The target is human erythropoietin.

Target sequence: APPRLICDSRVLERYLLEAKEAENITTGCAEHCSLNENITVPDTKVNFYAWKRMEVGQQAVEVWQGLALLSEAVLRGQALLVNSSQPWEPLQLHVDKAVSGLRSLTTLLRALGAQKEAISPPDAASAAPLRTITADTFRKLFRVYSNFLRGKLKLYTGEACRTGDR

Starting minibinder sequence: LPPADREARRRAIDLGRRAMREFEEEDDDFLYNLASEGLYLADELGPPDETARLAEQVERAARRTAELSMDEGFRLLFRLAEQLRRLAAR

Structure prediction before any mutation:
Amino acid sequence: APPRLICDSRVLERYLLEAKEAENITTGCAEHCSLNENITVPDTKVNFYAWKRMEVGQQAVEVWQGLALLSEAVLRGQALLVNSSQPWEPLQLHVDKAVSGLRSLTTLLRALGAQKEAISPPDAASAAPLRTITADTFRKLFRVYSNFLRGKLKLYTGEACRTGDR
Amino acid sequence: LPPADREARRRAIDLGRRAMREFEEEDDDFLYNLASEGLYLADELGPPDETARLAEQVERAARRTAELSMDEGFRLLFRLAEQLRRLAAR
Repeated sequence: APPRLICDSRVLERYLLEAKEAENITTGCAEHCSLNENITVPDTKVNFYAWKRMEVGQQAVEVWQGLALLSEAVLRGQALLVNSSQPWEPLQLHVDKAVSGLRSLTTLLRALGAQKEAISPPDAASAAPLRTITADTFRKLFRVYSNFLRGKLKLYTGEACRTGDR
Repeated sequence: LPPADREARRRAIDLGRRAMREFEEEDDDFLYNLASEGLYLADELGPPDETARLAEQVERAARRTAELSMDEGFRLLFRLAEQLRRLAAR
């Protein structure tokens, strides 16, 4: 059977390194890295008691909704750069990488769900509303991306990959 | 549970809660999440190997936090890592 790529820790680590690099190049970036609007992004805080009480299907809902919202947010950021009169090439490069990375993660996560029917995107009718926050800078946007990868995504895939092997 | 282990657990719970409060208003959910996991493992007396691994992650994060001028958060994370190591050694 083909390997479950999302379960290889090096795969997730590569996306995390890209996200952290993007965050780093925006740390000293003042007005050129403002979004000039508030973009809705997923809340990346995890209360571990609440998380551990969730069934894997509930965890999957949190991850899929967060991934979808974060993907939309990064695409919005990309669109704002296209309309910028003074684009900064390193920022545009990293936004493009984030768009591609989130797309790839979505594909990898869907392949994991297809292999484990219980981890497929659940029906939205049974889902609680996703907690959200706002980002008004590219630095915050990339920080949310990095924290999503290190938080909910890593926790969910770790549990899903371990359960499948058992 | 021996008295020293009960005290380490109690301290870790308190430190974890305080660190979570410190990072709730900050823009670094990774630190919030590490503190929350540390609190959980201490409260539940989680496996020693998982607790030791988390202690290492918390200490690494605390060193980076010191570079970002979050003095109280830095101190809380170092103290949390210390208690998690004590629990891991039980």

All structures and binding outcomes here are computed rather than measured.

Trial 1 makes Asp27Glu in a binder loop, where the aspartate rests against target Lys140 and forms a salt bridge with it. Where does this variant land relative to the incumbent, the best design so far?

Prediction: On par, so the starting design stays. Glu27 keeps the salt bridge, suggesting that either acidic side chain serves.

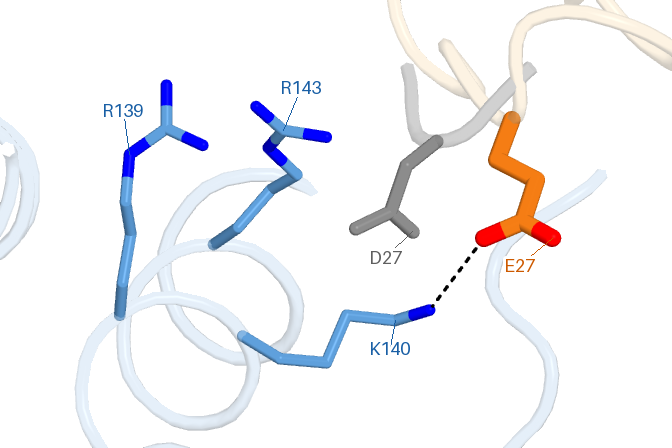
Asp27Glu near target Arg139, Lys140 and Arg143, with the old side chain gray, the new one orange and target residues blue. The close-ups each come from a single predicted structure, whose polar contacts are dashed; the text counts only contacts that most of the models share.

Trial 2 combines Asp29Ile and Tyr40Glu in the binder's second helix. Asp29 hydrogen-bonds to target Thr44 and Lys45, while Tyr40 lies against target Phe48, Tyr49 and Lys52. Is the pair beneficial, detrimental or neutral?

Prediction: Strongly detrimental. No reliable binding pose emerges. Losing either the polar network or the aromatic packing could be responsible.

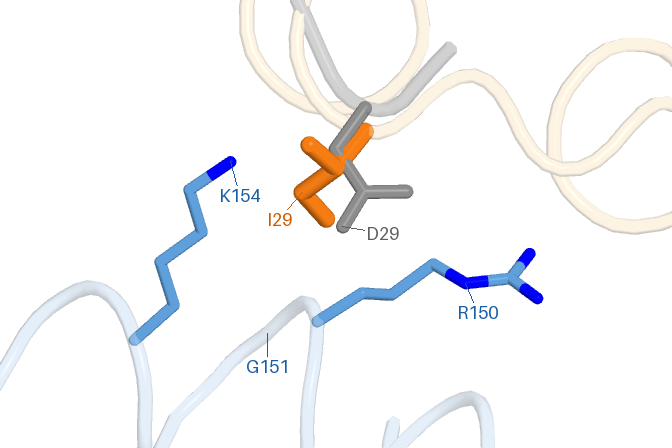
Asp29Ile near target Arg150, Gly151 and Lys154, with the old binder overlaid on the new pose.

Trial 3 pairs Glu24Asp, in the first helix, with Asp27Glu. Glu24 makes a backbone hydrogen bond with target Lys45, and Asp27 bridges to target Lys140. Should you expect a boost in binding?

Prediction: No, expect no change. Asp24 adds a salt bridge to target Lys45 and Glu27 switches its bridge to target Arg143, but binder Ser36 loses a hydrogen bond, perhaps offsetting any gain.

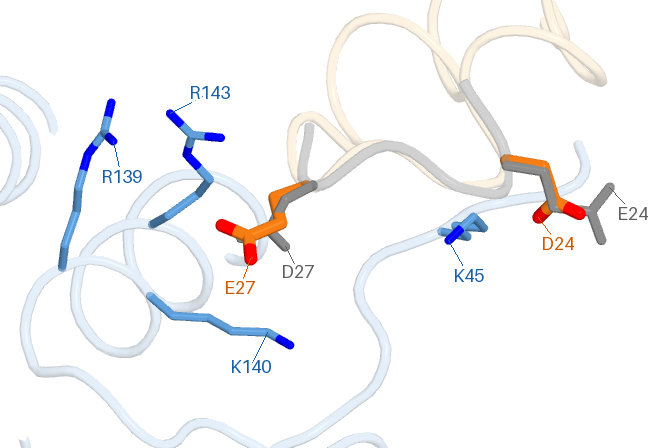
Glu24Asp and Asp27Glu with target Lys45, Lys140 and Arg143.

Trial 4 makes Glu26Asp in the first helix and Glu37Ile in the second. Glu26 has no lasting target contact, and Glu37 touches target Phe48. Which direction does binding move?

Prediction: It stays flat. Asp26 forms a salt bridge with target Arg143, and Ile37 still meets Phe48. Binder Asp29 loses a hydrogen bond, so the changes may cancel.

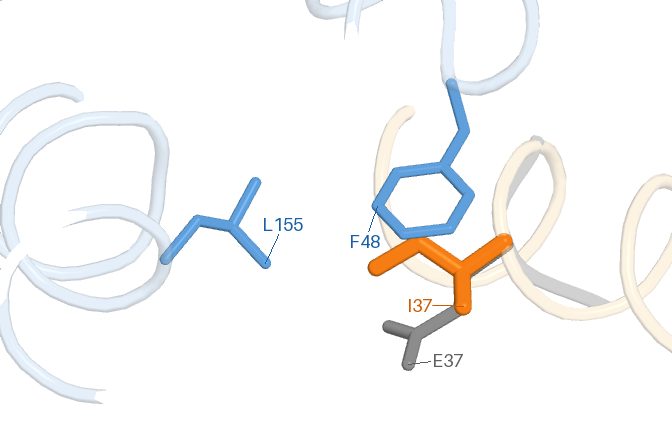
Glu37Ile beside target Phe48 and Leu155.

Trial 5 makes Tyr32Trp in the second helix, where the tyrosine leans on target Lys45. Could this weaken the interaction?

Prediction: Unlikely; it should strengthen it slightly, and the variant becomes the incumbent. Trp32 touches target Val46 and Asn47 as well as Lys45, so the larger ring probably helps by covering more of this target loop.

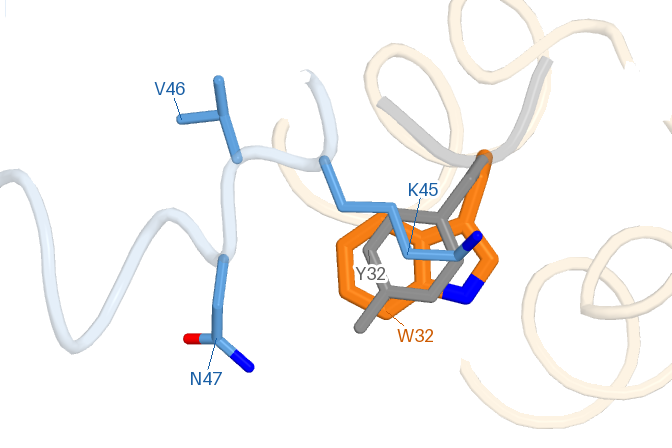
Tyr32Trp beside target Lys45, Val46 and Asn47.

Trial 6 combines Phe30Trp and Ser36Phe in the second helix. Phe30 rests against target Arg150, and Ser36 hydrogen-bonds to the backbone of target Val46 and Phe48. Where does this variant land relative to the incumbent?

Prediction: Far below it. The binder can no longer be placed with confidence. Phenylalanine lacks serine's hydroxyl, and both replacements may crowd the interface, but neither is tested alone.

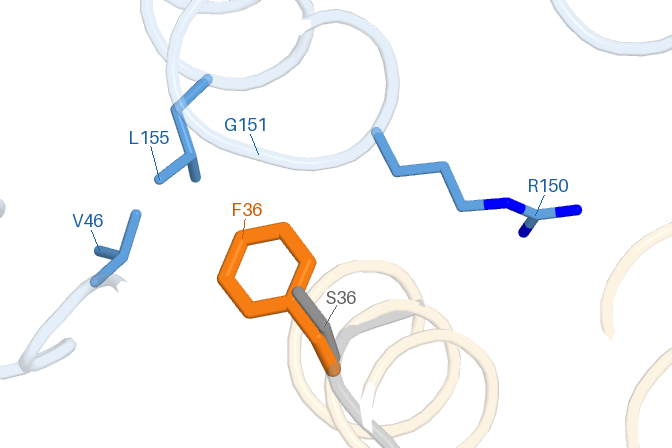
Ser36Phe near target Val46, Arg150 and Leu155, with the old binder overlaid on the new pose.

Trial 7 tests Asp27Glu with Trp32 in place. Asp27 now forms salt bridges with target Arg139 and Lys140 and also contacts target Arg143. Is the mutation beneficial, detrimental or neutral?

Prediction: Neutral. Glu27 retains Arg139 and Arg143 but lets go of Lys140. This basic patch seems to offer interchangeable partners.

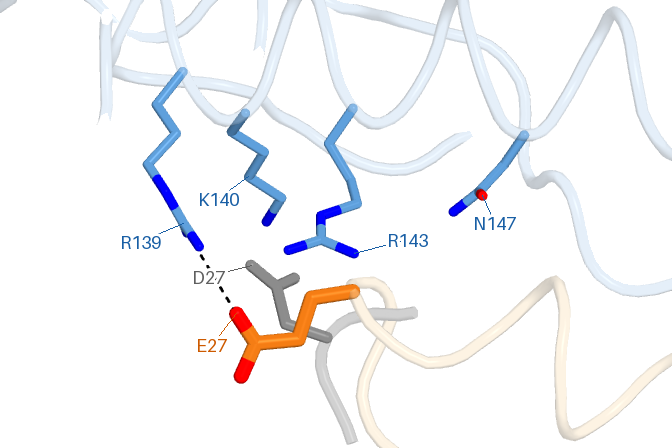
Asp27Glu among target Arg139, Lys140, Arg143 and Asn147.

Trial 8 pairs Glu24Asp with Asp27Trp. Glu24 only grazes target Lys45, while Asp27 engages target Arg139, Lys140 and Arg143. Should you expect tighter binding?

Prediction: No, expect about the same. Asp24 makes a backbone hydrogen bond with Lys45, Trp27 merely brushes Arg143, and binder Asp28 gains a hydrogen bond to target Asn147. The salt bridges at position 27 appear dispensable, at least in this combination.

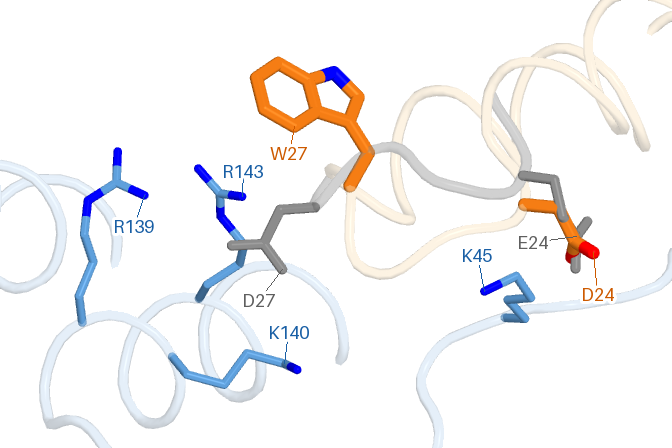
Glu24Asp and Asp27Trp with target Lys45, Arg139, Lys140 and Arg143.

Trial 9 combines Asp27Glu with Arg64Gln in the third helix. Asp27 engages the same basic patch, and Arg64 sits near the similarly charged target Lys20. Which direction does binding move?

Prediction: Nowhere; it stays level. Glu27 keeps a bridge to target Arg139, and Gln64 has no lasting target contact. The repulsion it removes was probably minor.

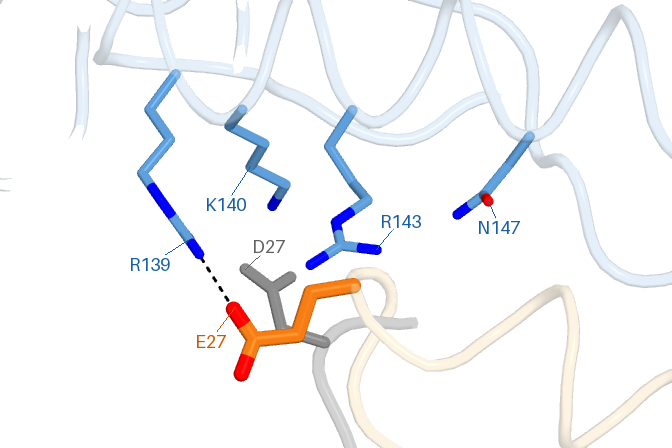
Asp27Glu near target Arg139, Lys140, Arg143 and Asn147.

Trial 10 makes Glu26Gln and Ser36Asn. Glu26 has no regular target partner, while Ser36 hydrogen-bonds to the backbone of target Val46 and Phe48. Could these mutations weaken the interaction?

Prediction: Unlikely; they should strengthen it, and both join the incumbent. Asn36 keeps the Phe48 bond and nestles against that residue, Gln26 skims target Arg143, and binder Glu24 gains a salt bridge to target Lys45. Asparagine may fill the space better while remaining polar, though neither mutation can take sole credit.

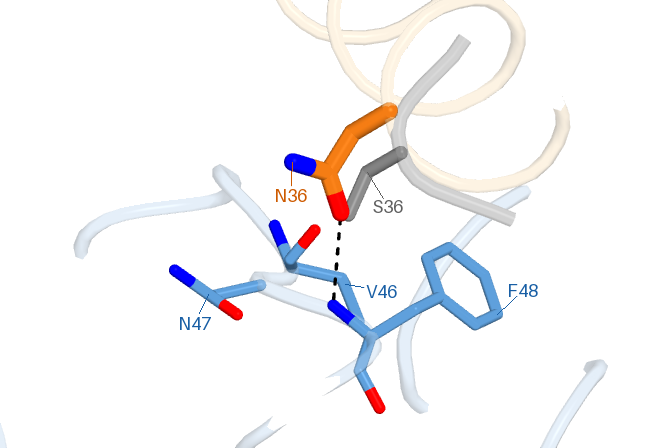
Ser36Asn beside target Val46, Asn47 and Phe48.

Trial 11 combines Trp32Glu and Asn33Asp in the second helix. Trp32 now touches only target Lys45, and Asn33 hydrogen-bonds to the backbone of target Thr44 and Val46. Where does this variant land relative to the incumbent?

Prediction: Far below it. Glu32 forms a salt bridge with Lys45, but the pose shifts, Asp33 lacks the Thr44 bond, and binder Asn36 loses target Phe48. Aspartate's side chain cannot donate hydrogen bonds as asparagine's does, which may matter, as may the missing tryptophan ring.

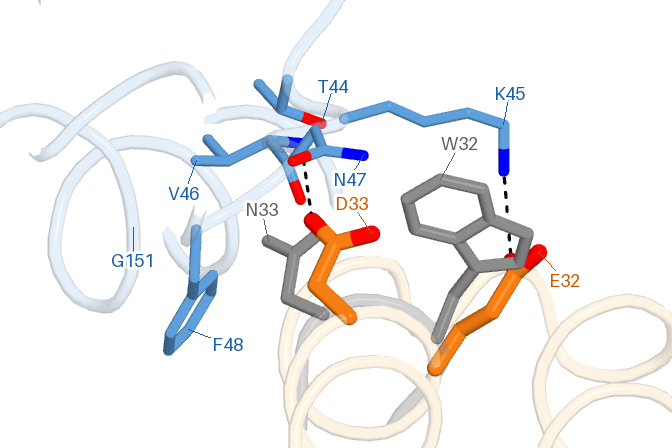
Trp32Glu and Asn33Asp along target Thr44, Lys45, Val46 and Phe48.

Trial 12 pairs Glu24Asp with Glu37His. Glu24 forms a salt bridge with target Lys45, and Glu37 touches target Phe48. Is the pair beneficial, detrimental or neutral?

Prediction: Slightly beneficial, and both are carried forward. Asp24 keeps the bridge and also lies against Lys45, while His37 meets Phe48. A snugger acid or a ring beside the target's phenylalanine could help, but their contributions are not separated.

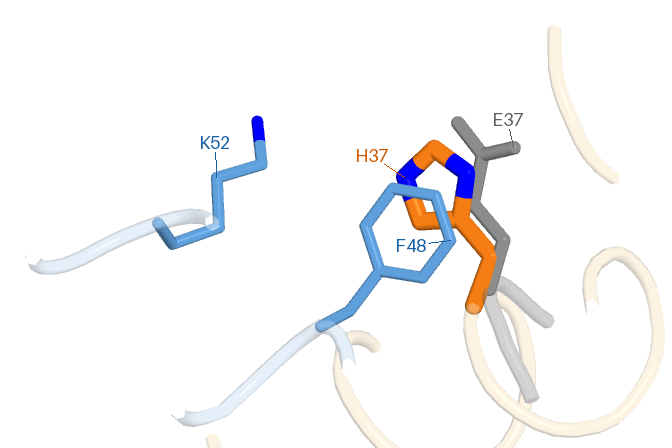
Glu37His beside target Phe48 and Lys52.

Trial 13 makes Arg53Glu in the third helix, where the arginine has no persistent target contact. Should you expect this charge reversal to boost binding?

Prediction: No, expect no change. Glu53 also finds no partner, probably because it lies outside the interface. Binder Glu50 loses its salt bridge to target Lys52 without evident cost.

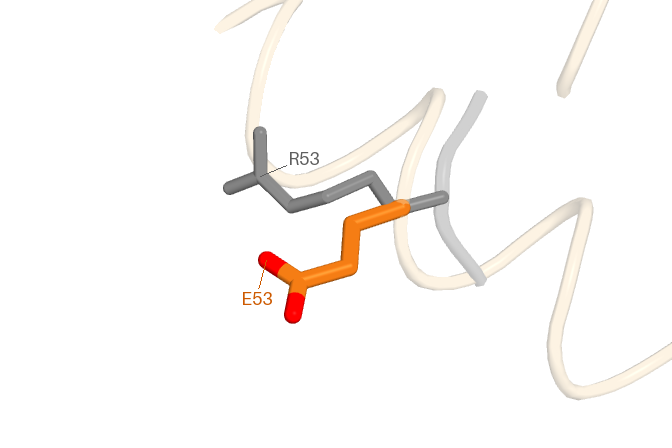
Arg53Glu, with no target residue close enough to draw.

Trial 14 makes Asn33Leu, replacing an amide that hydrogen-bonds to the backbone of target Thr44 and Val46. Which direction does binding move?

Prediction: Sharply downward. Leu33 touches target Val46 and Phe48 but makes neither hydrogen bond, and binder Asp29 loses its bridge to target Lys45. Hydrophobic contact from a similarly sized residue apparently cannot replace bonds to the target's backbone.

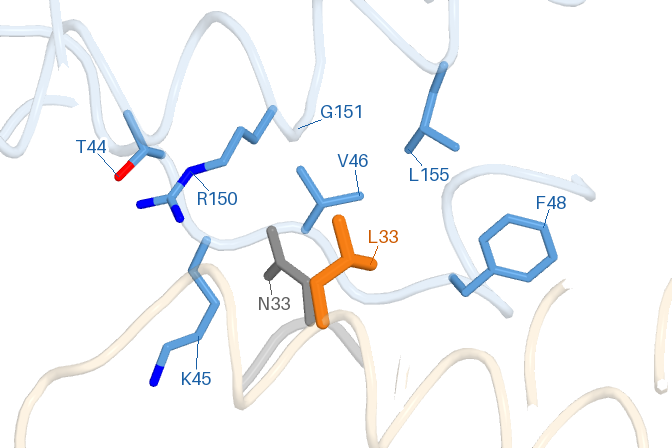
Asn33Leu near target Thr44, Lys45, Val46 and Phe48.

Trial 15 makes Asp29Gln. The aspartate hydrogen-bonds to target Thr44 and Lys45 and forms a salt bridge with the latter, while sitting near the negatively charged target Asp43. Could the mutation weaken the interaction?

Prediction: Yes, it likely weakens it. Gln29 hydrogen-bonds to all three target residues, but the salt bridge disappears, and binder Asp27 releases target Arg143. Charge pairing with Lys45 seems worth more than relieving the nearby repulsion.

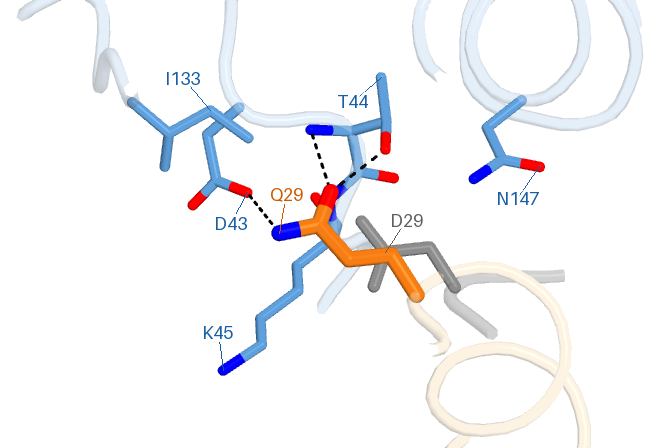
Asp29Gln beside target Asp43, Thr44, Lys45 and Asn147.

Trial 16 lengthens two acids with Asp24Glu and Asp27Glu. Asp24 forms a salt bridge with target Lys45, and Asp27 with target Lys140 and Arg143. Where does this variant land relative to the incumbent?

Prediction: On par. The Lys45 and Lys140 bridges persist, and binder Asp28 takes over Arg143. Neighboring acids appear able to cover for one another.

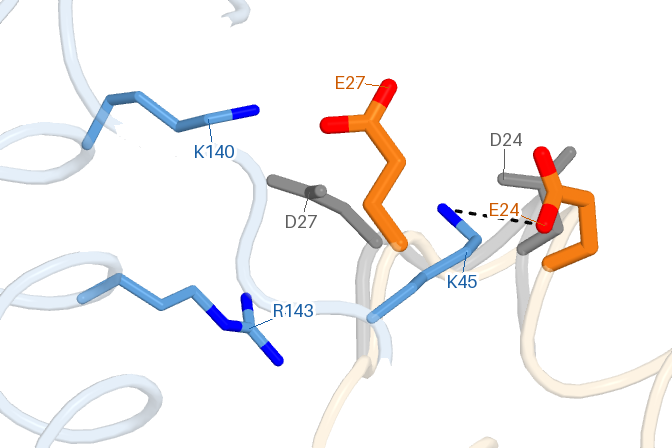
Asp24Glu and Asp27Glu with target Lys45, Lys140 and Arg143.

Trial 17 makes His37Trp, enlarging a ring that rests against target Phe48. Is it beneficial, detrimental or neutral?

Prediction: Neutral, so His37 stays. Trp37 keeps Phe48 and reaches target Leu155 too. The contacts do not explain why this brings no gain.

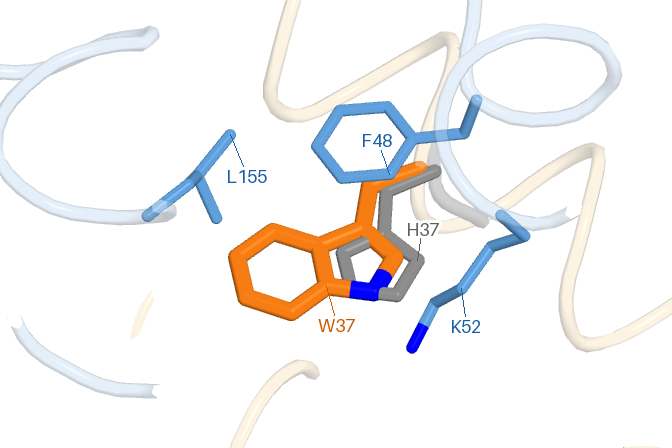
His37Trp beside target Phe48, Lys52 and Leu155.

The overall best is the incumbent from trial 12, carrying Glu24Asp, Glu26Gln, Tyr32Trp, Ser36Asn and Glu37His. It is predicted to bind far better than the starting design, with a confidently modelled interface.

Final sequence: LPPADREARRRAIDLGRRAMREFDEQDDDFLWNLANHGLYLADELGPPDETARLAEQVERAARRTAELSMDEGFRLLFRLAEQLRRLAAR

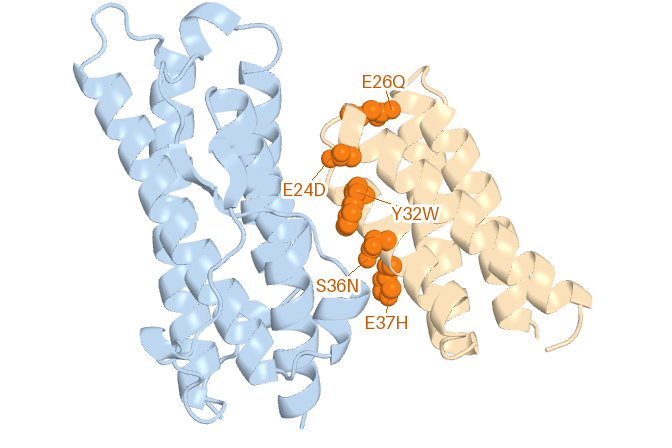
The final complex, with the target pale blue, the binder pale orange and side chains that differ from the start as orange spheres.

The predictions favor a binder whose second helix makes precise polar contacts with the target loop from Thr44 to Asn47. The clearest preferences are for binder Asn33, whose amide bonds to the target backbone, and Asp29, whose charge pairs with target Lys45. Tryptophan is slightly favored over tyrosine at binder position 32, and a compact polar residue such as asparagine appears to suit position 36.

Aromatic contacts surround this core: binder Phe30 meets target Arg150, and binder Tyr40 meets target Phe48, Tyr49 and Lys52. Both seem worth keeping, though neither is mutated alone. Elsewhere the binder has more freedom, accepting either acid at positions 24 and 27 and varied side chains at 37.

The modelled results argue against leucine at 33 or removing the charge at 29, even in exchange for new contacts. Paired mutations also suggest avoiding extra bulk at 30 and 36 and acids at 32, 33 and 40. Rearranging salt bridges around target Arg139, Lys140 and Arg143 is expected to change little.